Interviewer: The target is an archaeal transcription regulator AsnC/Lrp ligand binding domain-containing protein: MVIGITMVKVVHGQERSVYCSIKGKDGILDVYHIFGEYDFFVVLQAEGLVKLSELMENIQETHNVVLARTILVGWDSGLQEHPAAKAQV

The starting nanobody, numbered sequentially rather than by an antibody scheme, is: QVQLVEYGGGSVQAGGYLRLSCVASGSISRIDAMGWYRQAPGKERELVASILYNGSPDYADSVKGRFTISRDNAKNTVYLQMNSLKPEDTAVYYCAALRLGDRPKLYWGQGTQVTVSS

This is the structural model for those sequences.
């Protein structure tokens, strides 16, 4: 399983709606509301590059998503699915 | 625009070895992940191995301990060392490359045949 982090910017005022849409998708482990240039920090998991590509496209095509940018973090065997916990300051 | 070309396919007897390579060319910056998929006749294309830009690899269970993926980021090249080959490894092997950024895209090579005979 590949672990990715997608930073999502949404249409202003639509944060709740987009949160609910993204939170329900397969392959989404966690969604954090953040402050700054992006509105959400999304932890995603997929089986290989094809499935990852499909999930990233699905997030970008979500209604009221303005921009989504993904970085790859690493691999997971099912117990270490939350890279945000590993990226503590 | 990225083009992928696979090299190193061929025929070998069971227990043998092959080394595949895949060279990415075109107007490219960073390729965030590369990998190998394979498709046997009458079967779905399946993941074999993937490797991230930082060199971190992942393998399908069926090839763990026998296959090794590596990459050379300066050459935009991914390699697959295939040891202890079995007839069930017979397939067309496809290179895949994932470029992230503002417009993520997954690229495919045309494939190279690997045939393992008893």
């Amino acid at each position: 399983m590949v672990i990715g982090i997608t930073m999502v910017k949404v249409v202003h005022g639509q944060e709740r709606s987009v949160y609910c849409s993204i939170k329900g998708k397969d392959g989404i482990l966690d969604v954090y509301h953040i402050f700054g240039e992006y509105d959400f920090f999304v932890v995603l998991q997929a089986e290989g590059l094809v499935k990852l590509s499909e999930l990233m496209e699905n997030i970008q095509e979500t209604h009221n998503v303005v921009l989504a940018r993904t970085i790859l973090v690493g691999w997971d065997s099912g117990l270490q699915e939350h890279p945000a916990a590993k990226a503590q300051v | 625009q990225v083009q992928l070309v696979e090299y190193g396919g061929g025929s070998v007897q069971a227990g043998g070895y092959l080394r595949l390579s895949c060279v990415a060319s075109g107007s490219i910056s960073r390729i965030d992940a590369m990998g190998w998929y394979r498709q046997a006749p009458g079967k779905e294309r399946e993941l074999v191995a993937s490797i991230l830009y930082n060199g971190s690899p992942d393998y399908a269970d069926s090839v763990k301990g026998r296959f090794t993926i590596s990459r050379d980021n300066a050459k935009n090249t991914v390699y697959l060392q295939m040891n202890s080959l079995k007839p069930e490894d017979t397939a067309v092997y496809y290179c895949a490359a994932l470029r992230l950024g503002d417009r993520p895209k997954l690229y495919w090579g045309q494939g190279t045949q690997v045939t393992v005979s008893s």

Designer: Every structure and binding effect here is computed, not measured.

Interviewer: Does P to N at binder position 104 weaken or strengthen the association?

Designer: It is predicted to strengthen it, and becomes the baseline. In CDR3, proline only grazes target M56, while asparagine rests against it, perhaps because the loop bends more freely.

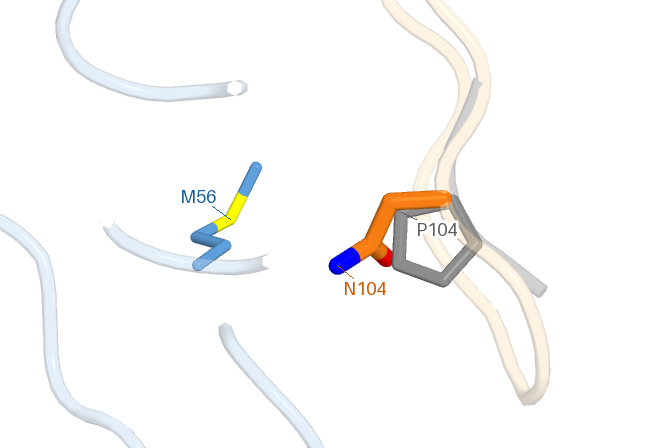
P to N at position 104, with the old side chain gray, the new one orange and target M56 blue. The close-ups each come from a single predicted structure, whose polar contacts are dashed; the text follows the consensus of the predictions, so the two can differ.

Interviewer: With S to K at position 50, does the binder hold on any differently?

Designer: Yes, its predicted hold is far weaker. This CDR2 serine lies against target W75; lysine yields no reliable complex. A long, charged side chain probably fits poorly in these nonpolar surroundings.

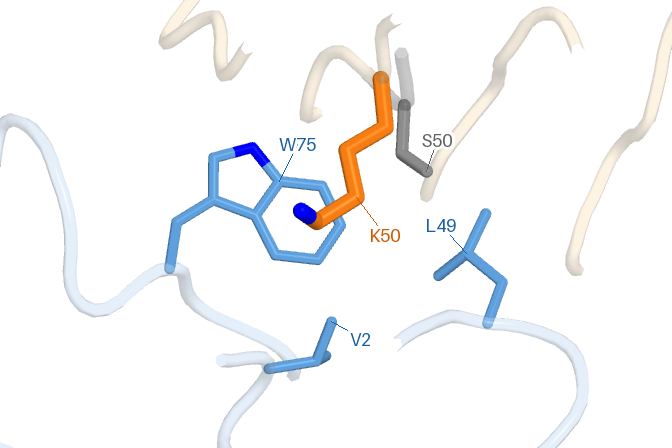
S to K at position 50, with target V2, L49 and W75.

Interviewer: Is I to V at position 51 harmful or helpful?

Designer: Neither, the prediction suggests, so isoleucine stays. Both residues merely brush target W75, which may explain the indifference.

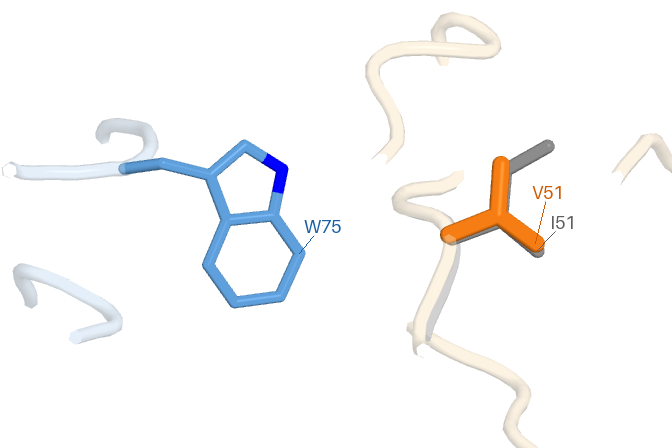
I to V at position 51, with target W75.

Interviewer: Does P to F at position 57 give the target a stronger partner than the baseline?

Designer: Yes, a stronger predicted partner, and it is kept. Proline's backbone hydrogen bond to target W75 disappears, and phenylalanine finds no lasting contact. The binder shifts: its S56 meets target G74 and its L100 meets target T70, while its S50 and L52 leave target W75, and that leucine also leaves G74. These exchanges don't clearly explain the gain.

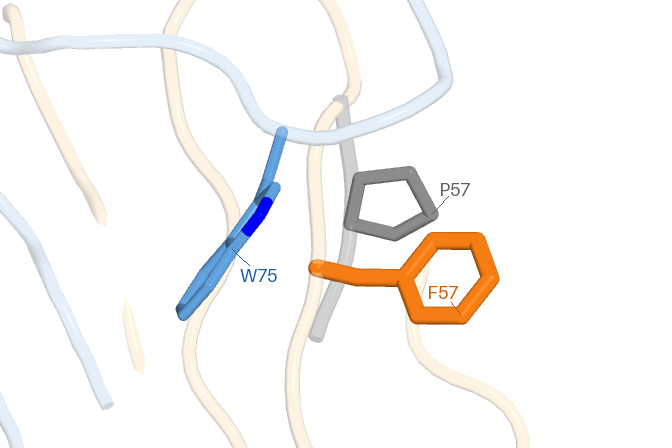
P to F at position 57, with target W75.

Interviewer: Does D to G at position 58 weaken or strengthen binding?

Designer: It greatly weakens predicted binding. This CDR2 aspartate hydrogen-bonds to the backbone of target M1. Glycine gives no dependable arrangement, suggesting that the bond is an anchor.

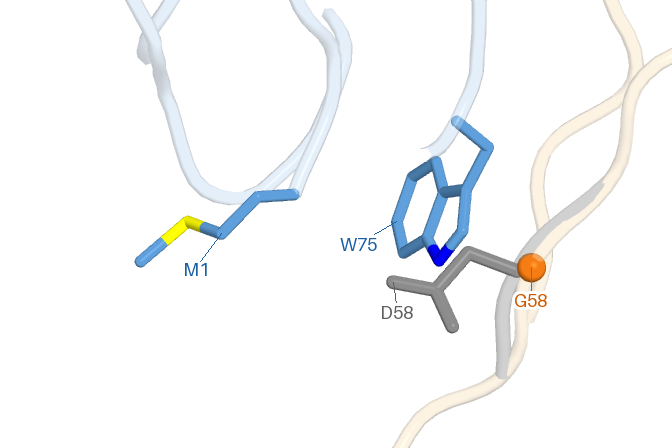
D to G at position 58, with target M1 and W75.

Interviewer: If we swap in D to S at position 32, does the hold change?

Designer: Yes, the modelled hold drops sharply, with no convincing complex. This CDR1 aspartate only skims target L72, so contacts don't explain the loss.

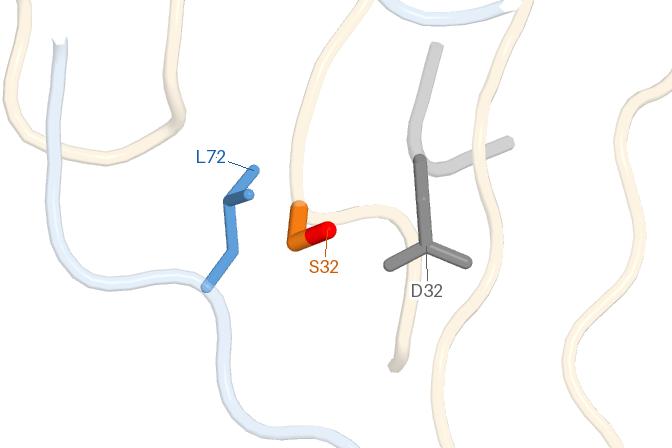
D to S at position 32, with target L72.

Interviewer: Is D to T at position 32 harmful or helpful?

Designer: Very harmful, by prediction, again without a reliable placement. Since two small, neutral replacements fare badly, aspartate's charge or shape may support the loop.

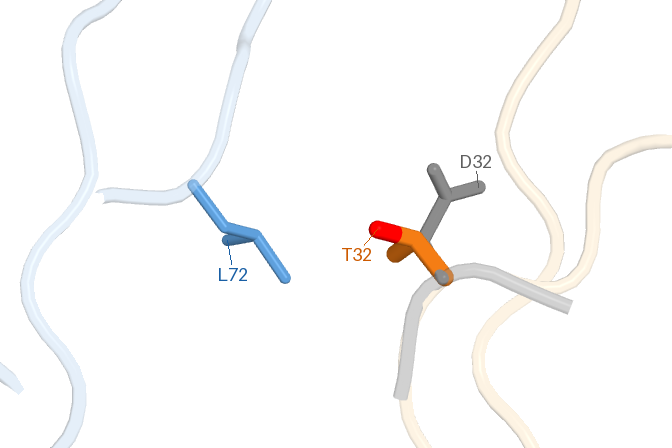
D to T at position 32, overlaid on the earlier design's placement, with target L72.

Interviewer: Does A to P at position 33 make a stronger partner?

Designer: No, a weaker one is predicted. Alanine touches target L49, and proline adds target L52 and L72. But the binder moves: among other changes, its L100 leaves target T70 and I71, and its R30 approaches target R69. Lost packing and repulsion between positive charges may outweigh the additions.

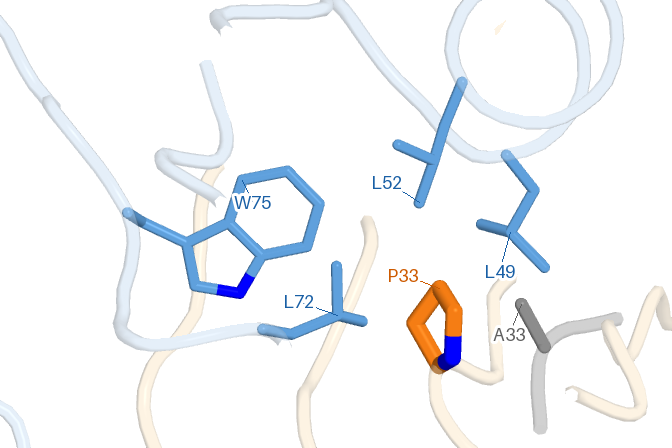
A to P at position 33, with target L49, L52, L72 and W75.

Interviewer: Does G to Q at position 55 weaken or strengthen the association?

Designer: It weakens the computed association greatly. Neither residue steadily contacts the target, but the binder shifts, gaining a hydrogen bond from its D58 to target G48's backbone while losing packing on target G74, T70 and I71. CDR2 may need glycine's flexibility here.

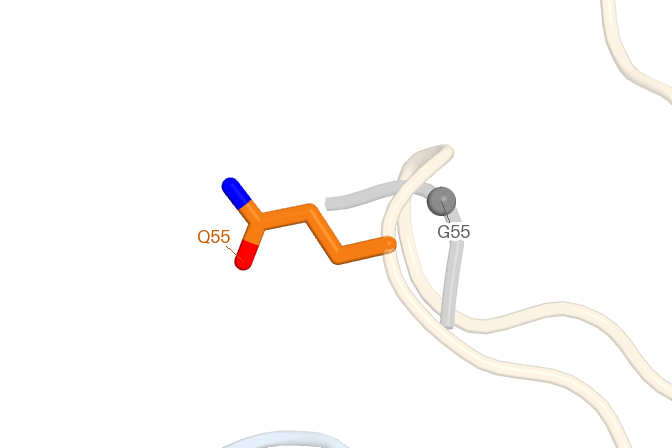
G to Q at position 55, with the old binder overlaid on the new placement.

Interviewer: With G to T at position 101, does the binder hold on differently?

Designer: Yes, it is expected to lose some hold. Glycine lightly touches target R69, whereas threonine has no lasting contact. A side chain may hinder this bend in CDR3.

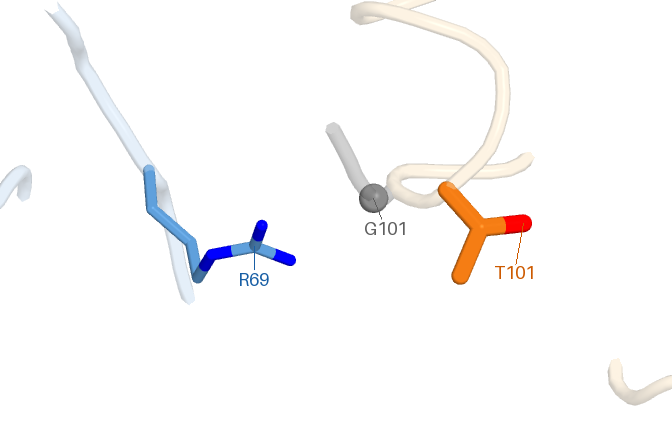
G to T at position 101, with target R69.

Interviewer: Is L to Y at position 106 harmful or helpful?

Designer: Very harmful, as modelled. This CDR3 leucine sits against V50 and S53 on a target helix. Tyrosine produces no trustworthy complex, possibly because its ring is too bulky.

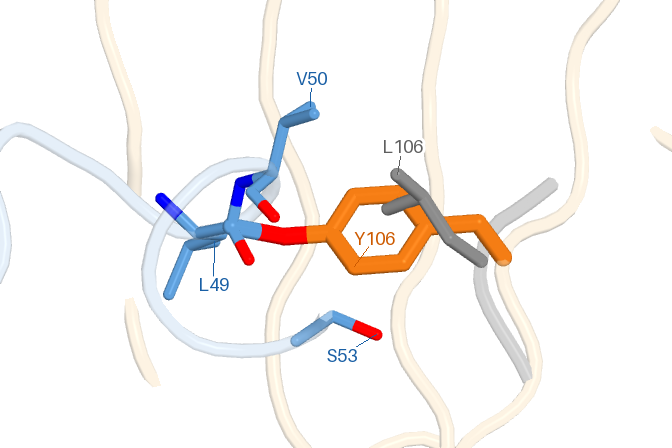
L to Y at position 106, with target L49, V50 and S53.

Interviewer: Does this round's G to S at position 101 give a stronger partner?

Designer: No, a weaker predicted one. The light touch on target R69 goes, and the binder shifts. Its S50 and L52 regain target W75, but the losses include its D102 salt bridge to target R69. With threonine also worse, glycine's backbone freedom seems useful.

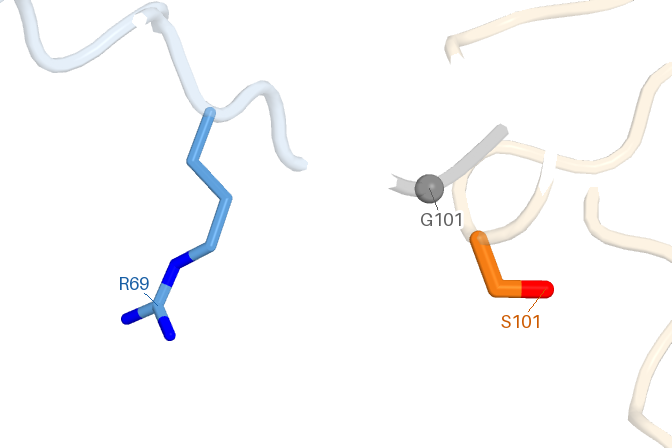
G to S at position 101, with target R69.

Interviewer: Does G to Y at position 35 weaken or strengthen binding?

Designer: Predicted binding weakens severely, with no credible bound arrangement. This CDR1 glycine already grazes target L49, so there is probably no room for a ring.

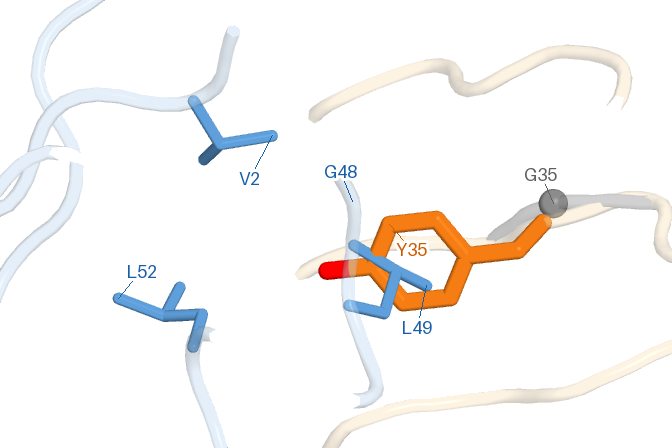
G to Y at position 35, overlaid on the earlier design's placement, with target V2, G48, L49 and L52.

Interviewer: If we swap in L to S at position 106, is the hold any different?

Designer: Yes, it is predicted to be far poorer, with no reliable complex. Small, polar serine probably cannot replace leucine's packing on target V50 and S53. Together with tyrosine, this suggests a need for a medium-sized nonpolar residue.

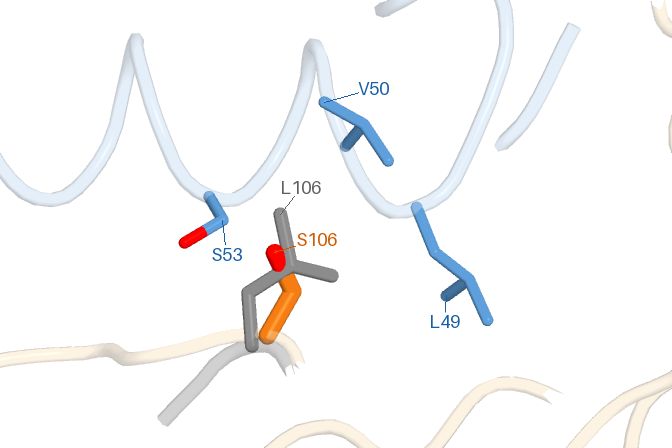
L to S at position 106, with target L49, V50 and S53.

Interviewer: Is R to V at position 99 harmful or helpful?

Designer: Helpful, according to the prediction, and it joins the baseline. Neither CDR3 residue steadily touches the target, but the binder resettles so that its S56 and F57 lie against target W75. The benefit appears indirect, perhaps through loop shape.

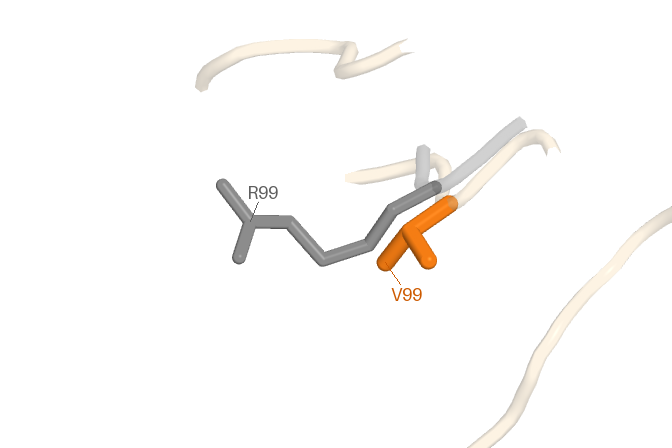
R to V at position 99.

Interviewer: Does S to W at position 50 give the target a stronger partner?

Designer: No, a far weaker one, as computed. Serine now touches target L49, and tryptophan adds target V2, G48 and W75. However, binder F57 leaves W75, and binder S56 loses its hydrogen bond to that residue's backbone. As with lysine, bulk seems disruptive, even when it adds contacts.

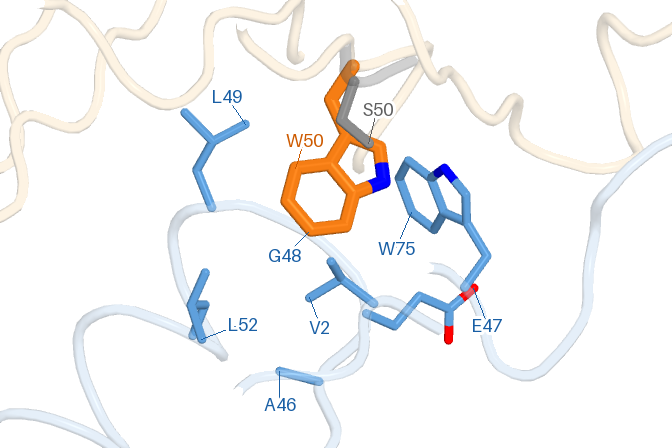
S to W at position 50, with the old binder overlaid on the new placement, near target V2, G48, L49 and W75.

Interviewer: Does Y to V at position 53 weaken or strengthen the association?

Designer: It weakens the predicted association. Neither CDR2 residue keeps a steady contact with the target, so the contacts offer no explanation.

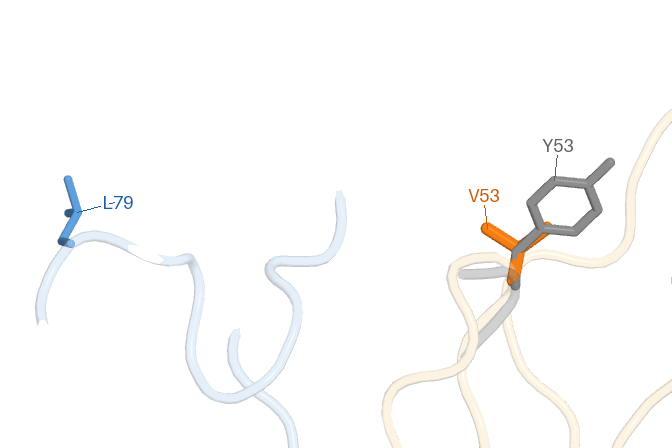
Y to V at position 53, with target L79.

Interviewer: With F to L at position 57, does the hold change?

Designer: Yes, the modelled hold loosens. Leucine lacks phenylalanine's contact with target W75, and binder S56 stops packing there too. Binder L47 leaves target G48, although binder L106 gains target L49. A broad aromatic ring probably suits tryptophan better.

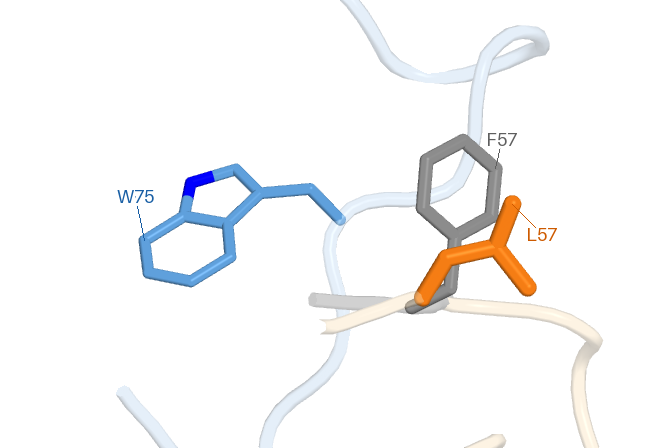
F to L at position 57, with target W75.

Interviewer: Is L to P at position 100 harmful or helpful?

Designer: Very harmful, the prediction says. Leucine spans target M56 and L72, while proline holds neither. The binder shifts, gaining some packing elsewhere but losing its S56 hydrogen bond to target W75. Proline likely removes a hydrophobic anchor and constrains CDR3.

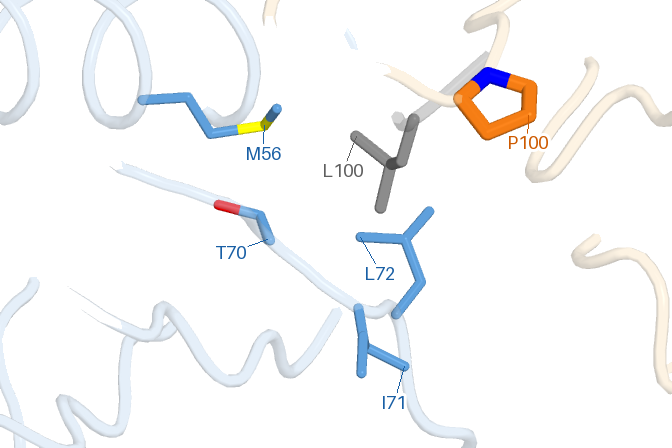
L to P at position 100, with target M56, T70, I71 and L72.

Interviewer: Which design is best overall?

Designer: The one combining P to N at position 104, P to F at position 57 and R to V at position 99. It has a confidently modelled interface and is predicted to bind far better than the start: QVQLVEYGGGSVQAGGYLRLSCVASGSISRIDAMGWYRQAPGKERELVASILYNGSFDYADSVKGRFTISRDNAKNTVYLQMNSLKPEDTAVYYCAALVLGDRNKLYWGQGTQVTVSS

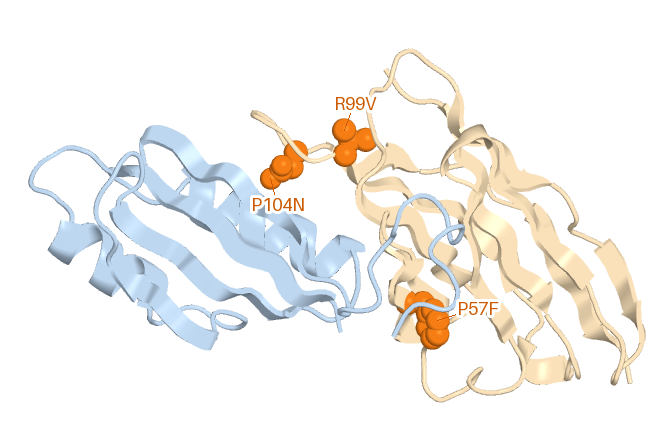
The final complex, with the target pale blue, the binder pale orange and the changed side chains as orange spheres.

Interviewer: What does this target want from a binder?

Designer: The predictions favor closely fitted, mostly nonpolar packing on its helix and neighboring strand. Small binder A33 and S50 meet target L49, binder L106 and W108 cover target V50, and binder L98, L100 and N104 gather around target M56. Binder L52 and L100 cover target L72, and an aromatic ring at binder position 57 suits target W75, apparently helped from a distance by binder V99.

They also favor polar anchors. Binder Y37 hydrogen-bonds to the target backbone at L49 and V50, as binder S56 does at W75 and binder D58 at M1, while acidic binder D102 pairs with target R69.

In the binder, they favor keeping D32, Y53, D58 and the glycines at 55 and 101, and avoiding bulk at 35 and 50, proline at 33 and 100, and either a large ring or a small polar side chain at 106.